The target is an S4 domain-containing protein from Francisella tularensis.

Target sequence: SNRFHQNIIMHPKEAGKRIDVAINEHFEHFSRAQIQKWLKEGSITVNGRATKTKHIVLGDEEVEINIDLLPTNVLIDEDINLKINFEDDDIIVIDKPVNM

Starting nanobody binder, numbered sequentially: QVQLQESGGGLVQAGGSLRLSCTASGRVDSIYRMGWFRQAPGKEREFVATVRLRTGTTDYADSVKGRFTISRDNAKNTVYLQMNSLKPEDTAVYYCAAINYGTLGRPYEPDYWGQGTQVTVSS

This is the structural model for those sequences.
Amino acid sequence: SNRFHQNIIMHPKEAGKRIDVAINEHFEHFSRAQIQKWLKEGSITVNGRATKTKHIVLGDEEVEINIDLLPTNVLIDEDINLKINFEDDDIIVIDKPVNM
Amino acid sequence: QVQLQESGGGLVQAGGSLRLSCTASGRVDSIYRMGWFRQAPGKEREFVATVRLRTGTTDYADSVKGRFTISRDNAKNTVYLQMNSLKPEDTAVYYCAAINYGTLGRPYEPDYWGQGTQVTVSS
């Protein structure tokens, strides 16, 4: 089985970072875009709840990652950098390159 | 990288009190929680109390609520377990335990354990 199940307890030294950045620093093999997707889906929870990707770490958050890494469905396209336009309501707007 | 040293165990009459201490050394800034577990002869090790070192937030097993109080002294890297209204059922080896920040090694298992201190409550 390709189940990835890990828990992270965020250190206060990580305070001030966005949660997606902080998680990415613990698991460098995943892209930030993948982590954002899993946060939105609830496959990554913070203190037992789904949370916004721009949540600011305070320290002591318990992060649970529970995902299936299917061999044929691994997200390998690391070169697509989604341009994220931030809104006050934490809405993510994806800009694709014109010649994609 | 963390060492835990307990003290304060002993023999006490039912209804009495004891205070256990546990001092952490080494990489103490990495510790998220400290707490106490206990193991009576022939029984599994069981949770007693825990405290988050940064916030002071506590939690207790139902069997000890109202009788035991966990506290911390971060300047001394020490936690205490004040045990009041002791019962013969509280007789056990009491273990200090610690959980670090970061990726957890084993689910629900502390990263570090002390050597244990015997508490015996006579009737």

All structures and outcomes here are computed predictions, with no experimental confirmation.

## Round 1: position 107

Pro107→Ser in the binder's CDR3 ranks higher than the starting design and is carried forward. Proline has no stable target contact, and serine only grazes target Asn7. Elsewhere, binder Gly105 gains hydrogen bonding to Asn7, including backbone pairing, and binder Arg33 gains a salt bridge to target Glu62. Removing the rigid proline may let the loop settle against the target strand.

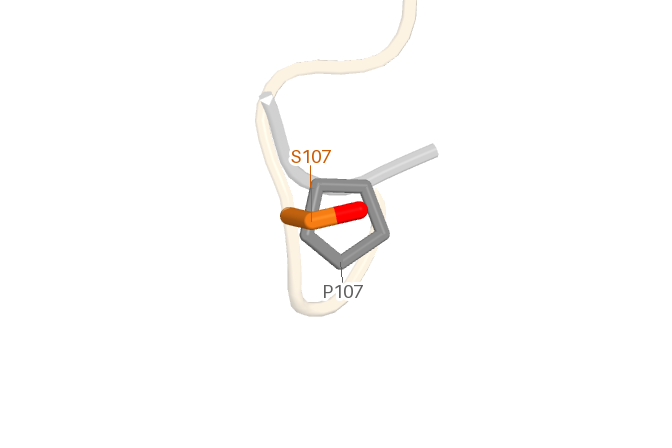
Pro107→Ser, with no target residue near enough to draw; close-ups show old side chains in gray, new ones in orange and target residues in blue. Each close-up shows one of several predicted models, with close polar atoms joined by dashes; some don't hold up in repeat predictions, and the text doesn't count them.

## Round 2: position 54

Arg54→Lys in CDR2 ranks lower than the running best. Arginine lies against target Pro12 and Asp60, forms a salt bridge with Asp60 and hydrogen-bonds to the target Gly59 backbone. Lysine retains only nonspecific contact with Asp60, and binder Leu104 loses its packing against target Asn7. Arginine's broad guanidinium group probably matters beyond its charge.

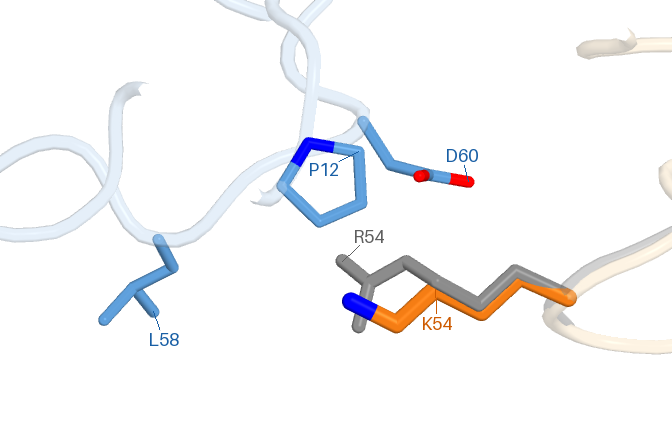
Arg54→Lys near target Pro12, Leu58 and Asp60, with the old binder overlaid on the new pose.

## Round 3: position 101

Tyr101→Ile in CDR3 is predicted to be highly damaging. Tyrosine rests against target Ile9, Met10, His11, Pro12 and Asp60, and hydrogen-bonds to Asp60. The variant cannot be placed reliably on the target, plausibly because a short, branched side chain cannot cover this patch.

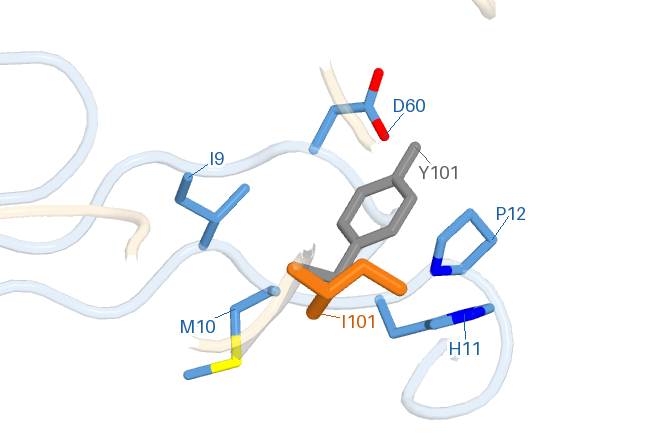
Tyr101→Ile overlaid on the earlier pose, near target Ile9, His11, Pro12 and Asp60.

## Round 4: position 101

With Tyr101→Phe, the design ranks lower. Phenylalanine touches the same target residues but lacks the hydrogen bond to Asp60. The ring therefore appears sufficient to hold the pose, with the hydroxyl making a further contribution.

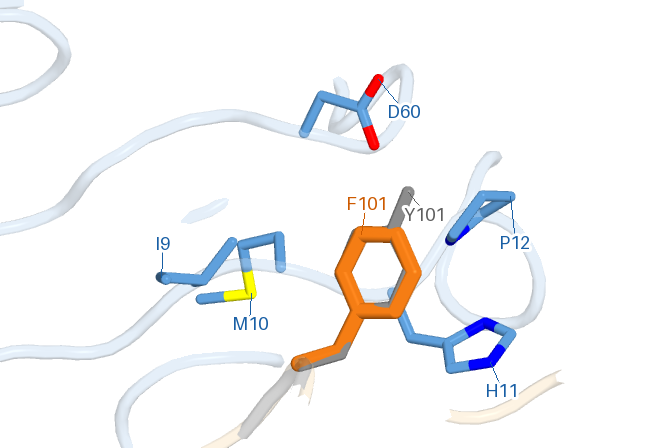
Tyr101→Phe beside target Ile9, Met10, His11, Pro12 and Asp60.

## Round 5: position 108

Tyr108→Phe in CDR3 is predicted to be tolerated, with little change in rank, and is not retained. Either ring lies against target Asn7, Ile9 and Glu62. This tyrosine makes no hydrogen bond to the target, which may explain why its hydroxyl is dispensable.

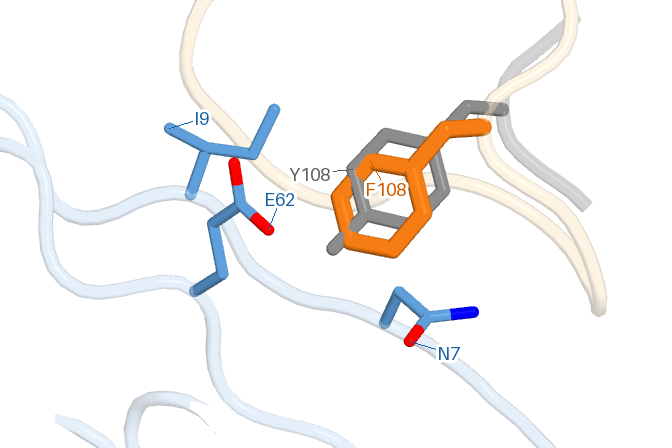
Tyr108→Phe beside target Asn7, Ile9 and Glu62.

## Round 6: position 102

Gly102→Leu in CDR3 ranks far lower. Glycine forms a backbone hydrogen bond with the backbone of target Ile9, whereas the variant has no dependable binding mode. A side chain here may crowd the target or disfavor the conformation needed for pairing.

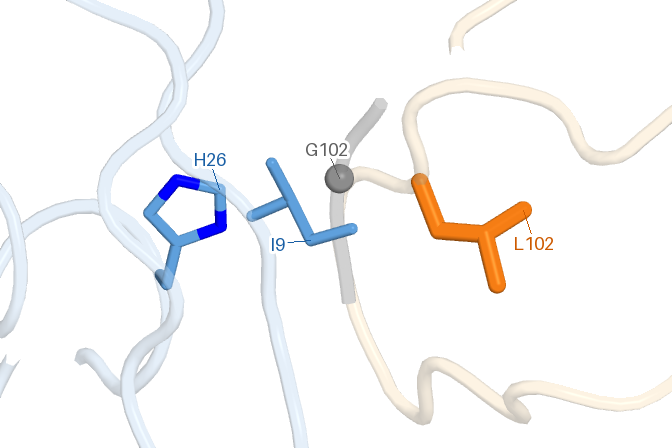
Gly102→Leu near target Ile9 and His26.

## Round 7: position 111

Asp111→His in CDR3 is predicted to be advantageous and joins Ser107 in the running best. Neither residue touches the target consistently, so the contacts do not explain the gain.

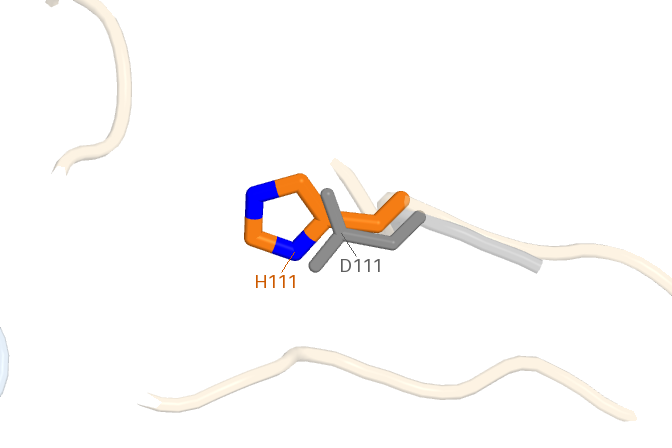
Asp111→His, with no target residue near enough to draw.

## Round 8: positions 99 and 101

Together, Ile99→Lys and Tyr101→Val in CDR3 rank far lower. Ile99 only brushes target Ile9, while Tyr101 spans target Ile9 through Pro12 and Asp60. The variant's placement is uncertain. Losing the ring could suffice, as round 3 suggests, but the mutations' effects are not separated.

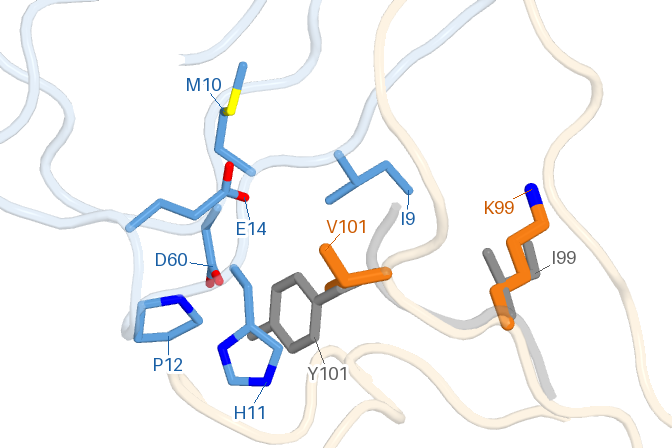
Ile99→Lys and Tyr101→Val overlaid on the earlier pose, near target Ile9, Pro12, Glu14 and Asp60.

## Round 9: position 104

Leu104→Ile in CDR3 leaves the rank essentially unchanged and is not retained. Both residues pair with the backbone of target Asn7 and nestle against Asn7 and target Ile9, consistent with their similar size and hydrophobicity.

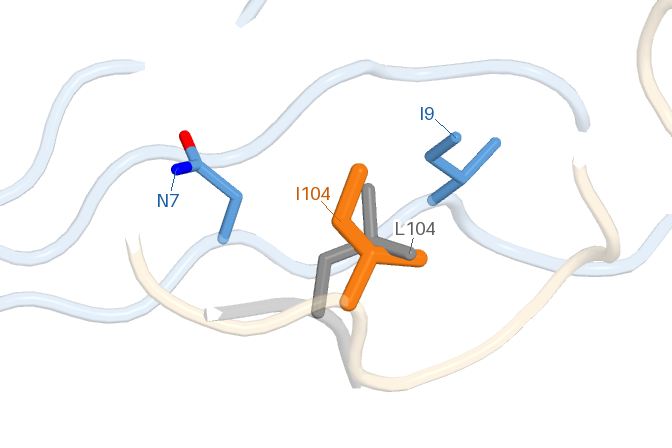
Leu104→Ile beside target Asn7 and Ile9.

## Round 10: position 104

Leu104→Arg is predicted to be damaging. Backbone pairing with target Asn7 survives, but packing against Asn7 and target Ile9 disappears. Binder Gly105 also loses its backbone pairing with Asn7, and binder Arg106 its hydrogen bond to that residue. A compact hydrophobic side chain probably seats this segment better than a long, charged one.

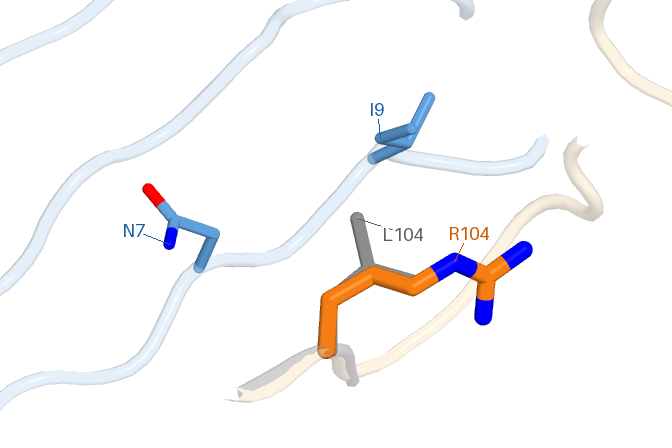
Leu104→Arg near target Asn7 and Ile9.

## Round 11: positions 101 and 102

Combining Tyr101→Phe with Gly102→Asp gives a design that ranks far lower. The original residues hydrogen-bond to target Asp60 and the target Ile9 backbone, respectively, and the variant yields no reliable complex. Phe101 alone preserved the pose in round 4, so Asp102 probably adds to the damage, again suggesting little tolerance for a side chain there.

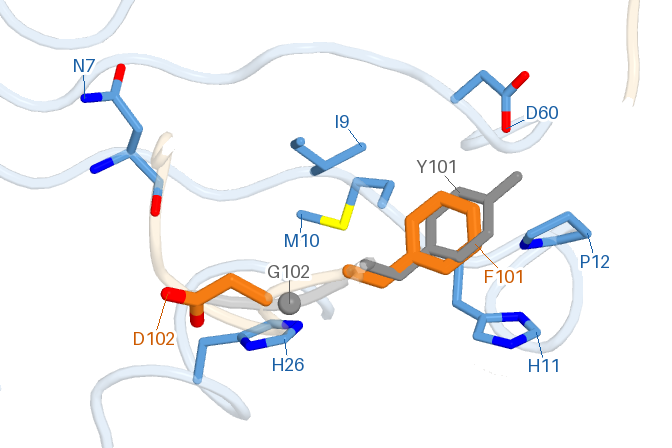
Tyr101→Phe and Gly102→Asp overlaid on the earlier pose, near target Asn7, Ile9, His26 and Asp60.

## Round 12: position 28

Val28→Thr in CDR1 is predicted to be neutral and is not retained. The residues are similar in shape, and neither maintains contact with the target.

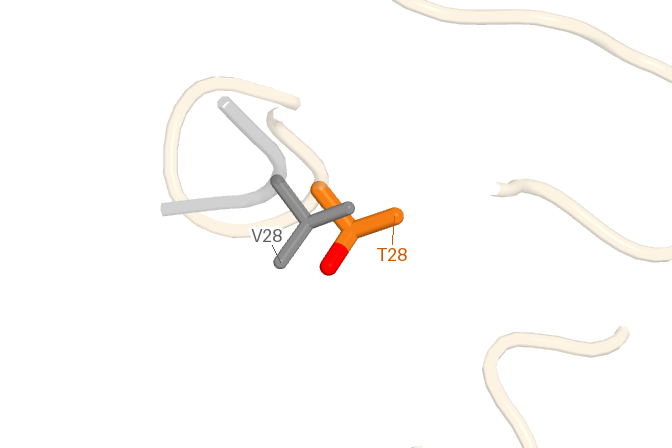
Val28→Thr, with no target residue near enough to draw.

## Round 13: position 101

Tyr101→Lys ranks far lower. Although lysine could in principle pair with target Asp60, no well-defined complex emerges. Its flexible chain seems unable to replace the flat ring against target Ile9 through Pro12.

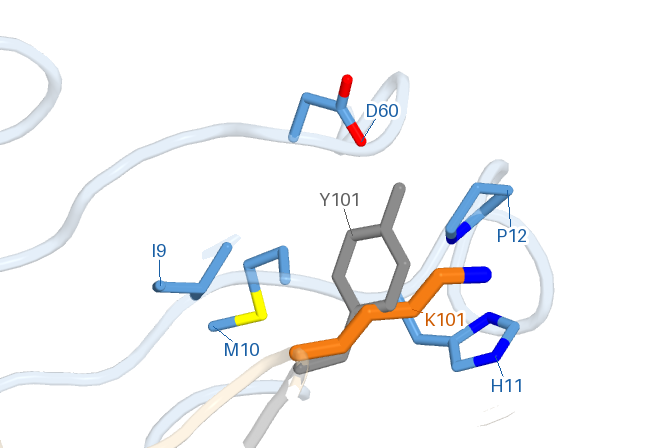
Tyr101→Lys overlaid on the earlier pose, near target Ile9, His11, Pro12 and Asp60.

## Round 14: positions 32 and 104

Tyr32→Asp in CDR1 with Leu104→Ile in CDR3 ranks far higher, and both mutations are carried forward. Tyr32 touches target Ile9, Asp60 and Glu62 and hydrogen-bonds to Glu62. Asp32 keeps only the Ile9 packing and sits near the like-charged Asp60. Ile104 preserves the interactions with target Asn7 but no longer reaches Ile9.

In CDR2, binder Arg52 gains a hydrogen bond to the target Asp60 backbone, and binder Thr55 comes to rest against Asp60. Binder Arg54 loses its hydrogen bond to target Gly59, and binder Gly105 its backbone pairing with Asn7. Since Ile104 alone was neutral in round 9, Asp32 is the likelier contributor. Its own contacts do not explain the gain, but removing the bulky ring may let CDR2 approach the target.

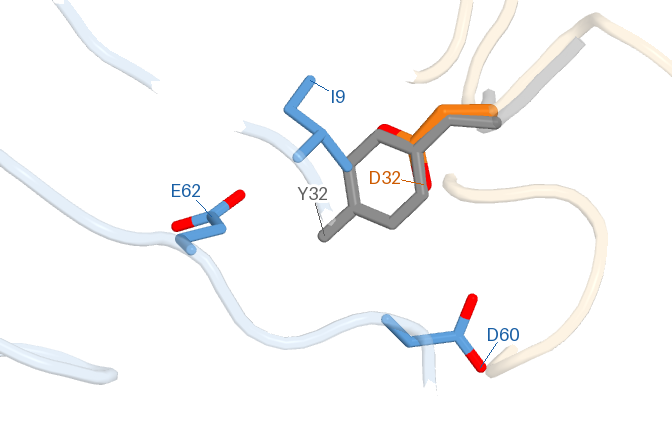
Tyr32→Asp beside target Ile9, Asp60 and Glu62.

## Round 15: position 54

Arg54→Asp is predicted to be severely damaging. Arginine now lies against target Pro12 and forms a salt bridge with target Asp60, while the variant has no trustworthy pose. Aspartate is shorter and would probably repel Asp60. Together with the milder loss for lysine, this suggests that both charge and shape matter.

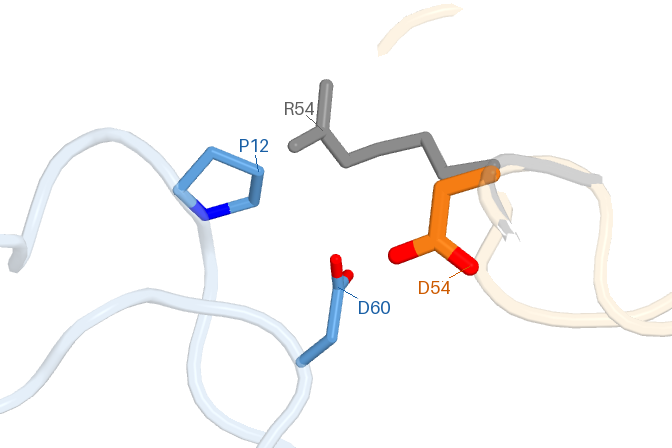
Arg54→Asp overlaid on the earlier pose, near target Pro12 and Asp60.

## Round 16: position 104

The reversion Ile104→Leu ranks about the same, so Ile104 stays. Leucine keeps the interactions with target Asn7 and regains contact with target Ile9. Binder Gly105 again pairs with the Asn7 backbone, and binder Arg54 packs against target Asp60. Because the rank holds without isoleucine, the gain in round 14 can be assigned to Tyr32→Asp.

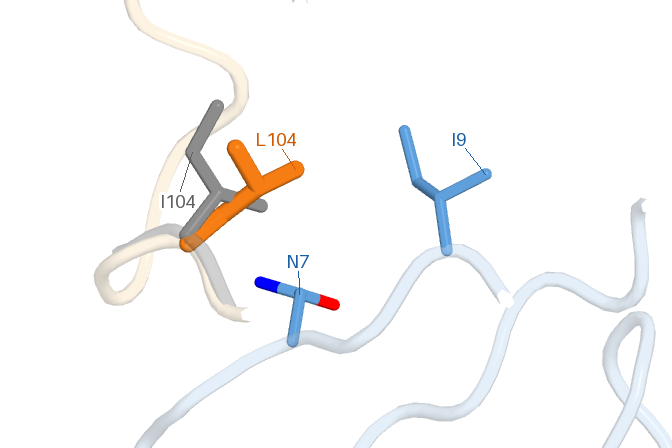
Ile104→Leu beside target Asn7 and Ile9.

## Round 17: position 101

With Tyr101→Trp, the design ranks lower. Tryptophan touches target Ile9 and His11 but loses Met10, Pro12 and Asp60, including the hydrogen bond. An aromatic side chain again preserves a pose, though the larger ring system apparently fits less well.

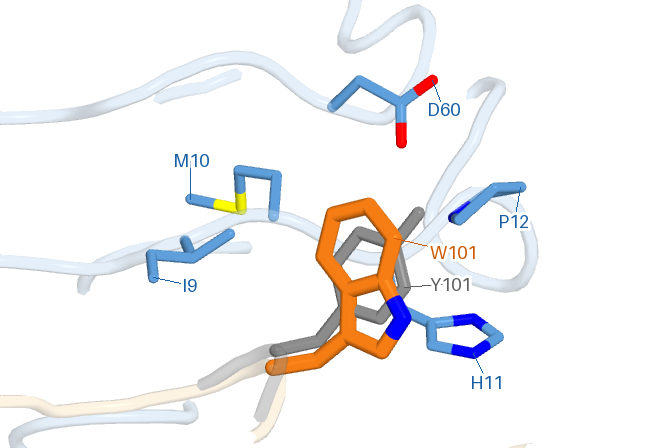
Tyr101→Trp near target Ile9, Met10, His11, Pro12 and Asp60.

## Final design

The overall best design comes from round 14 and carries Tyr32→Asp, Leu104→Ile, Pro107→Ser and Asp111→His. It ranks far higher than the starting design, and its interface is predicted with confidence.

Final sequence: QVQLQESGGGLVQAGGSLRLSCTASGRVDSIDRMGWFRQAPGKEREFVATVRLRTGTTDYADSVKGRFTISRDNAKNTVYLQMNSLKPEDTAVYYCAAINYGTIGRSYEPHYWGQGTQVTVSS

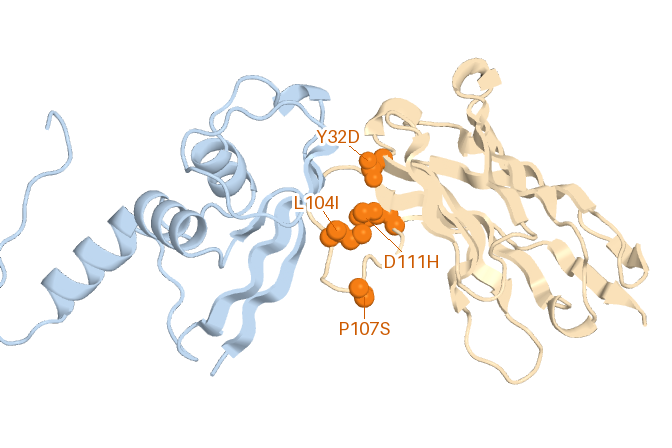
The final complex, with the target in pale blue, the binder in pale orange and the mutated side chains as orange spheres.

## What the predictions favor

The predictions favor a CDR3 that runs along the target strand, with binder residues 102 and 104 pairing with the backbone of target Ile9 and Asn7. Position 101 is best served by tyrosine, which covers target Ile9 through Pro12 and hydrogen-bonds to Asp60. Position 102 favors glycine, position 104 leucine or isoleucine, and position 108 accepts tyrosine or phenylalanine. Serine is preferred to proline at 107, and histidine to aspartate at 111, although the latter preference is unexplained.

The target's acidic patch is met by binder arginines: Arg54 forms a salt bridge with Asp60, and Arg33 and Arg52 with Glu62. Only Arg54 is tested by mutation. Nearby, binder position 32 favors aspartate over tyrosine despite the like charge, possibly because it is smaller.

The predictions argue most strongly against nonaromatic residues at binder position 101, an added side chain at 102 and a negative charge at 54. Phenylalanine or tryptophan at 101, lysine at 54 and arginine at 104 carry smaller but clear predicted penalties.